The target is the SCP domain-containing protein from Mesocestoides corti.

Target sequence: MKQGIVCLLALLCYAAARVPSRDERHLIMEAHRNIRERVSPSASDMKIMKYSKQLEKQAEMSLTACVIEEHIVTAYSDNETQNLRIFIDEEPTFVNMIYAYAEDEEFYDFENNTCTRECSGYKRIVWANSTRVGCAMHKCGAYGPKHQHPIYTVICQYDPIRKNSAMFDNCL

Starting binder: MRKRKSYFRMERRRIIIIDPDGNETEFEKDADVYYDEDDKPVPAILMAVPPLNKYKVKDHYFNDKGELVIILKEPR

Predicted complex (target, then binder):
Amino acid sequence: MKQGIVCLLALLCYAAARVPSRDERHLIMEAHRNIRERVSPSASDMKIMKYSKQLEKQAEMSLTACVIEEHIVTAYSDNETQNLRIFIDEEPTFVNMIYAYAEDEEFYDFENNTCTRECSGYKRIVWANSTRVGCAMHKCGAYGPKHQHPIYTVICQYDPIRKNSAMFDNCL
Amino acid sequence: MRKRKSYFRMERRRIIIIDPDGNETEFEKDADVYYDEDDKPVPAILMAVPPLNKYKVKDHYFNDKGELVIILKEPR
Repeated sequence: MKQGIVCLLALLCYAAARVPSRDERHLIMEAHRNIRERVSPSASDMKIMKYSKQLEKQAEMSLTACVIEEHIVTAYSDNETQNLRIFIDEEPTFVNMIYAYAEDEEFYDFENNTCTRECSGYKRIVWANSTRVGCAMHKCGAYGPKHQHPIYTVICQYDPIRKNSAMFDNCL
Repeated sequence: MRKRKSYFRMERRRIIIIDPDGNETEFEKDADVYYDEDDKPVPAILMAVPPLNKYKVKDHYFNDKGELVIILKEPR
């Protein structure tokens, strides 16, 4: 019984996890650069962000918390330094995930450093002091009685972590 | 016999999360809703939002208004 569980978990780990290719890493960084350059109001202190294979490995290792139950699918993260997003049916791209969070800019209030709706993922992308990012993707499994709906999670981790300050300084 | 395919549809739903202390968190979100082979919505949620990251799910259902209610239990 325990040996069967171990084999299942090992199979899921090998089949489910992947890291970006070299080309995908370039696209991840281009997306971050584009988003960080276009913040409103214009930033005066945006630091250069570099891709981190250390954070990539951490992201790859952290996706074991994806749980599929008959009635609910949750993806859990204790890590405040990461963005995690669930995708259904089709394998996403890393860029899809990054721009999906970038759309939450419309909910961010720079003057008060608050969100009118959930925008924590956007804030992690644009925090001026973040200098490293690394990403990974997992196939969590499949939902439905016939396992007909593949579920994917994408994680990007950031360093340094966000603090309770403004995401960036404006150029006033 | 022909069966319908199950599917997910993105729907804007009011979501009510009740933590173990009875505190309610309410918001609207575009959520993926599962529709079974009878074309009926099933309360299957694909979310990674607080406080779902802190507690296990005890129960979840659509109420009479079509709002998604999630009841939490002990910490993860």

Every structure and binding outcome here is predicted by computation, not measured.

Problem: In which direction do A44L, in the binder's third strand, and R76T, at its tail, shift predicted affinity?

Solution: Downward. Neither the starting design, our baseline, nor this mutant settles convincingly on the target, so no contact explains the drop.

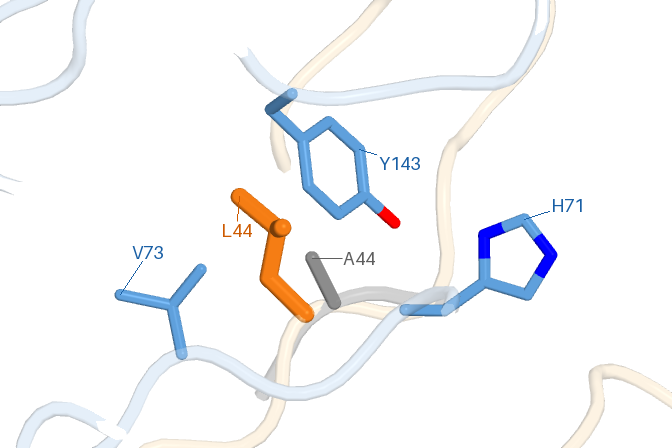
A44L near target H71, V73 and Y143, with the old side chain gray, the new one orange and target residues blue. Only one of the repeated predictions is pictured each time, with dashes for its possible hydrogen bonds; the text follows the consensus of the predictions, so the two can differ.

Problem: True or false: F8Y, in the first strand, and L52E, in the helix, weaken predicted binding.

Solution: True. One adds a hydroxyl and the other puts a charge in place of a hydrophobic side chain, but with no reliable placement the cause stays open.

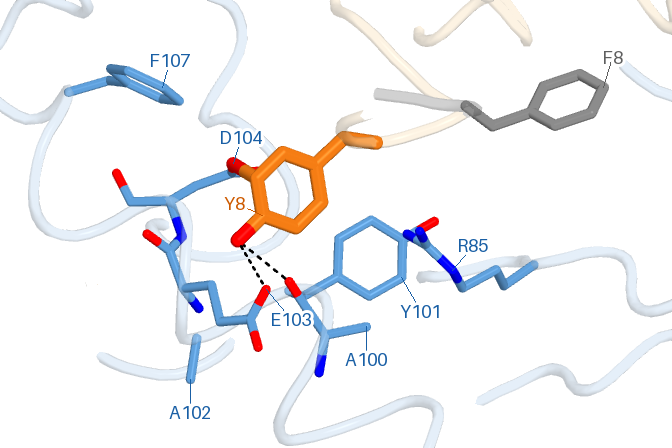
F8Y with target residues including R85, Y101 and F107.

Problem: Do K54R, in the helix, and R76Y hurt modelled binding?

Solution: Yes, they hurt it. The helix keeps its charge while the tail turns aromatic, and there is still no dependable interface to interpret.

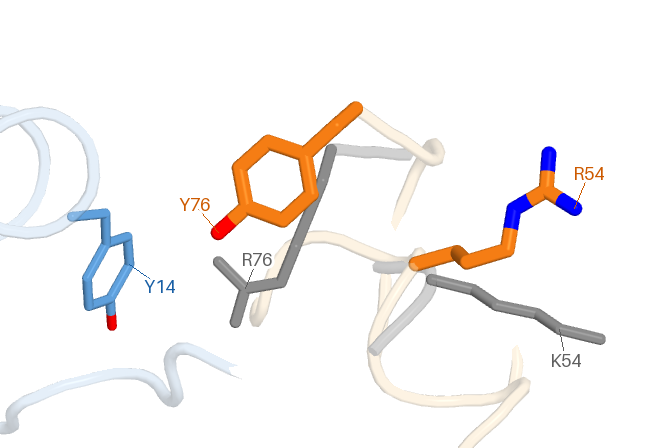
K54R and R76Y, shown with target Y14.

Problem: Is predicted binding preserved with Y7E, in the first strand, and R76N?

Solution: No, it is reduced. Both replacements make the binder more negative, but its position is too uncertain to blame charge.

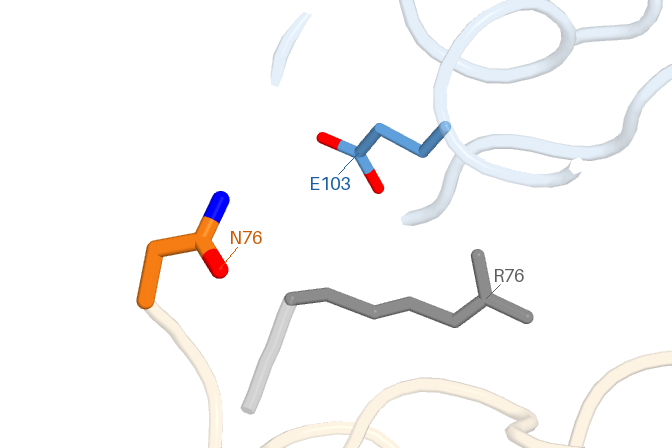
R76N with target E103.

Problem: Which way do N53Y, in the helix, and R76K move expected affinity?

Solution: Downward. The helix gains a ring and the tail stays positive, yet no trustworthy contacts emerge to say why.

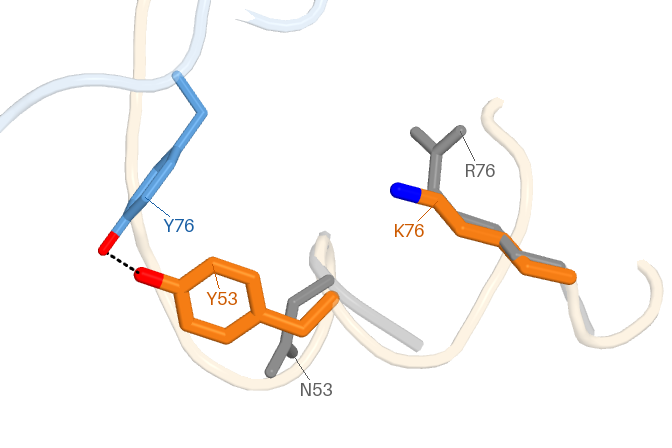
N53Y and R76K, shown with target Y76.

Problem: True or false: P43H and I45T, both in the third strand, make a weaker binder in the model.

Solution: False; predicted binding barely shifts. A defined interface does appear. Binder H43 lies against target H71 and Y143, hydrogen bonding to the latter, while binder T45 rests on target V73, I86 and I88, a hydrophobic patch that may suit its hydroxyl poorly. The starting design remains the baseline.

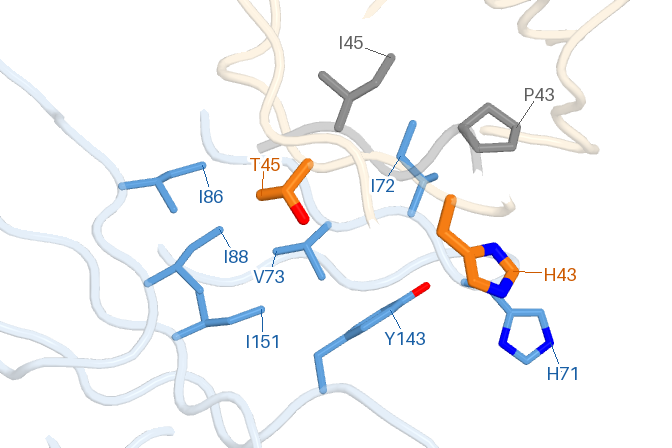
P43H and I45T with target H71, V73, I86, I88 and Y143.

Problem: Do S6Y, in an early loop, and D32L, in the second strand, harm predicted binding?

Solution: Yes. Both offer more hydrophobic surface, but the mutant has no well-defined seat on the target, leaving the loss unexplained.

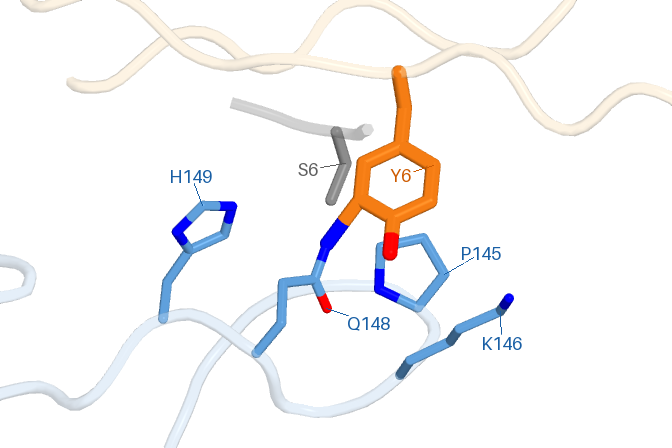
S6Y with target P145, K146, Q148 and H149.

Problem: Does modelled binding survive A48Q, in the loop before the helix, together with N53Y?

Solution: It survives and improves. Where the baseline has no reliable placement, binder Q48 now makes a backbone-to-backbone hydrogen bond with target A75 and touches L84, and binder Y53 packs against target Y76. These contacts plausibly anchor the loop and helix together. N53Y fared worse alongside R76K, so the tyrosine is no guarantee by itself. This mutant becomes the baseline.

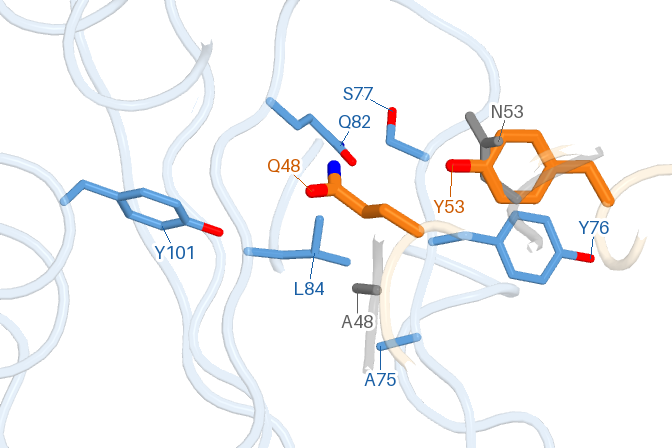
A48Q and N53Y with target A75, Y76, S77 and L84.

Problem: In which direction do R12N, in the first strand, and P43G shift computed affinity?

Solution: Upward. Binder R12 sits near target R117, positive against positive, and neutral N12 has no lasting contact, which probably relieves repulsion. Binder position 43 only grazes the target either way, but losing proline may free the strand: neighboring A44 gains a backbone hydrogen bond with target H71, and binder I45 now meets target V73. Some contacts go, including the salt bridge from binder E37 to target K146. Neither replacement can claim sole credit, and both join the baseline.

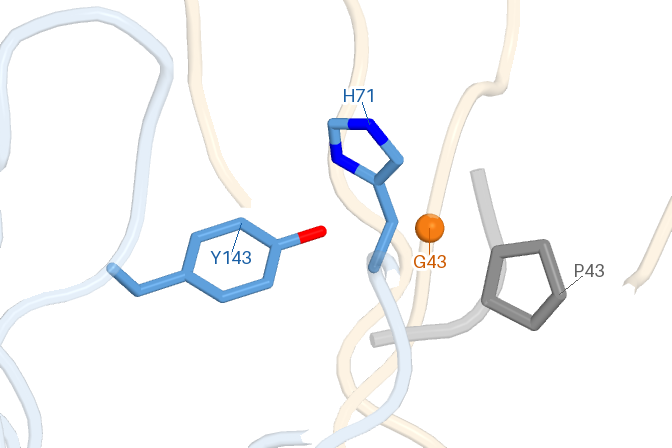
P43G with target H71 and Y143.

Problem: True or false: D59K and I70W, in the fourth and fifth strands, weaken predicted binding.

Solution: True, and greatly. Binder D59 only brushes target E70, and K59 forms no steady contact despite its complementary charge. Binder I70 packs on target I72, whereas W70 meets target Y76 instead. The binder shifts, and its V57 loses hold of target E69. The bulky ring may not fit the old arrangement.

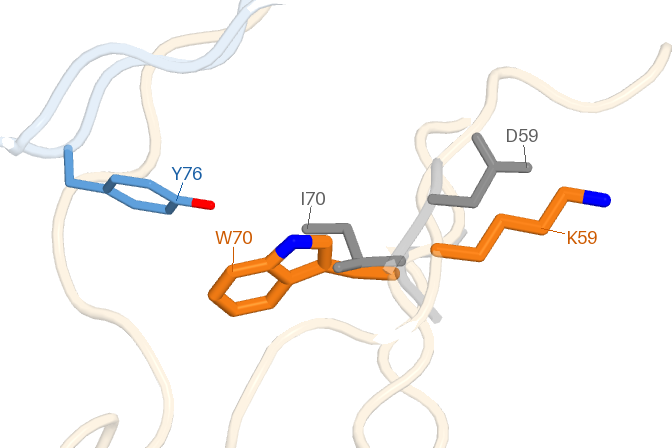
D59K and I70W, shown with target Y76.

Problem: Do A44Y and M47Q, in the third strand and the following loop, hurt expected binding?

Solution: No, they help. Binder position 44 keeps its backbone pairing with target H71 and V73. Binder M47 simply packs against target L84 and I86, but Q47 hydrogen bonds to both their backbones and to target Y101, while resting on R85 and I86. An amide seems well suited to these polar groups.

Elsewhere, binder E28 gains a salt bridge to target R117, and binder Y34 and V42 gain hydrogen bonds to target H149 and H71, respectively, though binder V57 loses target E69. The two replacements are untested separately, and both enter the baseline.

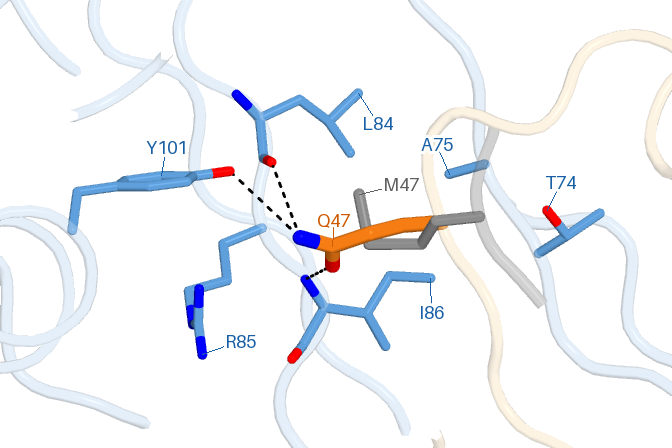
M47Q with target L84, R85, I86 and Y101.

Problem: Is predicted binding preserved with R9K, in the first strand, and P50K, in the helix?

Solution: No, it falls sharply. Binder position 9 has no steady contact before or after. Binder P50 packs against target Y76, and K50 does not, suggesting that a compact ring suits this spot better than a flexible, charged chain. The binder shifts, and the new bonds from its E28, Y34 and V42 disappear.

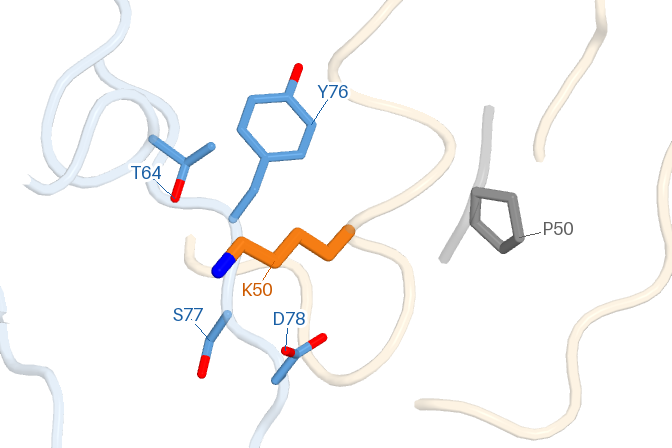
P50K with target T64, Y76, S77 and D78.

Problem: Which way do V42I and Y44T, both in the third strand, move modelled affinity?

Solution: Steeply downward. Binder V42 hydrogen bonds through its backbone to target H71, which I42 scarcely reaches. Binder T44 retains the pairing with target H71 and V73, yet the bridge to target R117 goes, as do binder Q48's contacts with target Y76 and S77. Small changes in this strand apparently affect the fit at distant sites.

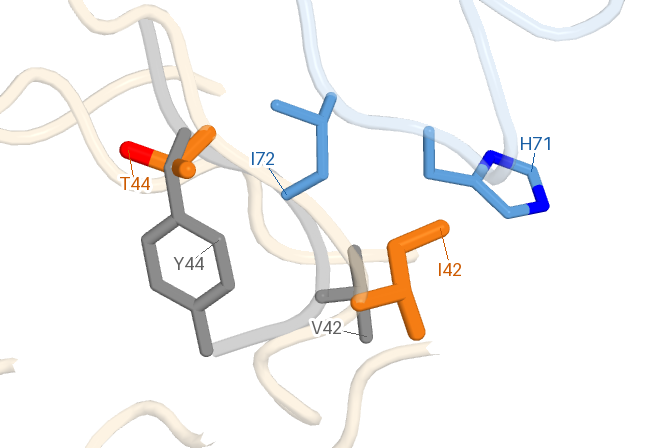
V42I and Y44T with target H71 and I72.

Problem: True or false: E28I, in the second strand, and R76H weaken computed binding.

Solution: True, by a wide margin. Binder E28 pairs with target R117, and binder R76 forms a salt bridge with target E69 while packing on V67. Neither I28 nor H76 keeps a steady contact, and binder Y34 and Q48 lose hydrogen bonds too. Removing two matched charges is the likely cause, though their shares are unknown.

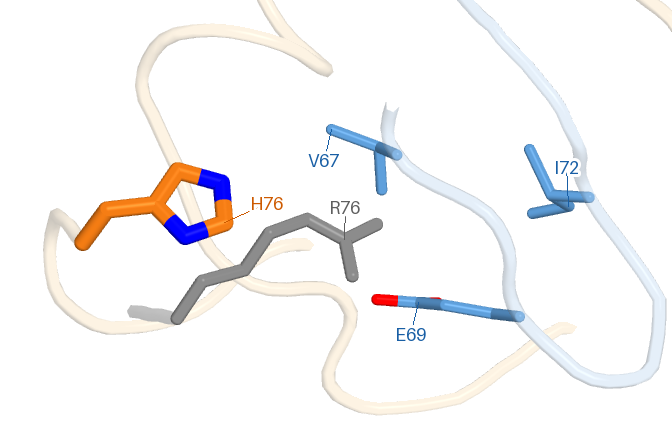
R76H with target V67, E69 and I72.

Problem: Do Y44A and Q48M hurt predicted binding?

Solution: Yes, severely. Both positions keep their backbone bonds, and binder M48 still packs on target Y76, but it lacks the amide to replace Q48's hydrogen bond to the backbone of target S77. The bonds from binder E28, Y34 and V42 also vanish. Both mutants that remove Y44 lose the bridge to target R117, so the ring may help position the binder, although each carries a second replacement.

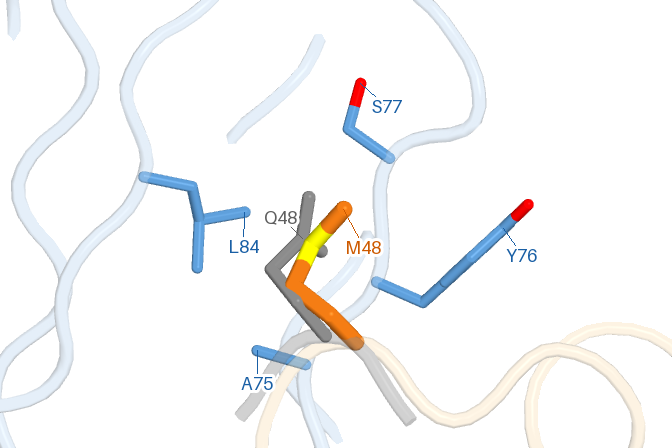
Q48M with target A75, Y76, S77 and L84.

The best design carries R12N, P43G, A44Y, M47Q, A48Q and N53Y. It has a confidently modelled interface and is predicted to bind far better than the start.

Final binder: MRKRKSYFRMENRRIIIIDPDGNETEFEKDADVYYDEDDKPVGYILQQVPPLYKYKVKDHYFNDKGELVIILKEPR

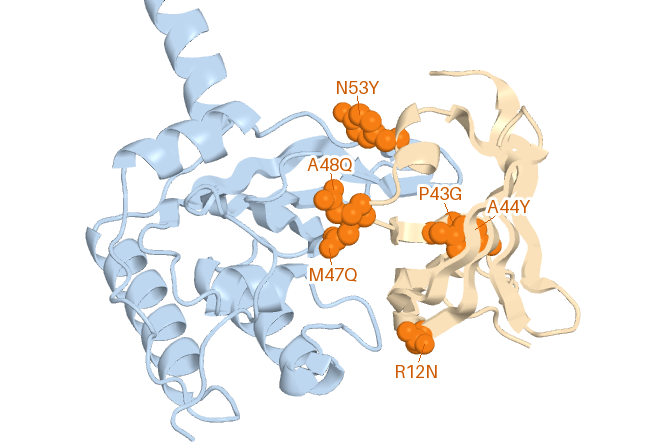
The final complex, with the target pale blue, the binder pale orange and side chains that differ from the start as orange spheres.

What does this target want? The predictions favor backbone pairing along target H71 to A75, supplied by binder positions 42, 44, 46 and 48, in a strand with valine at 42, glycine at 43 and tyrosine at 44. Glutamines at binder 47 and 48 offer hydrogen bonds to the target backbone at L84, I86 and S77.

Hydrophobic and aromatic side chains surround that pairing. Binder I45 covers target V73, I86 and I88; binder L46, L52 and V57 meet target I72; binder P50 and Y53 rest on target Y76; and binder F8 and Y34 lie against target Y143 and H149. Charges complete the fit, with an acid at binder 28 for target R117 and arginine at binder 76 for target E69.

The predictions argue against a positive charge at binder 12, lysine at 50, tryptophan at 70, a small side chain at 44, and losing the amide at 48 or either salt bridge. Because every mutant pairs two replacements, each single-position preference remains an inference.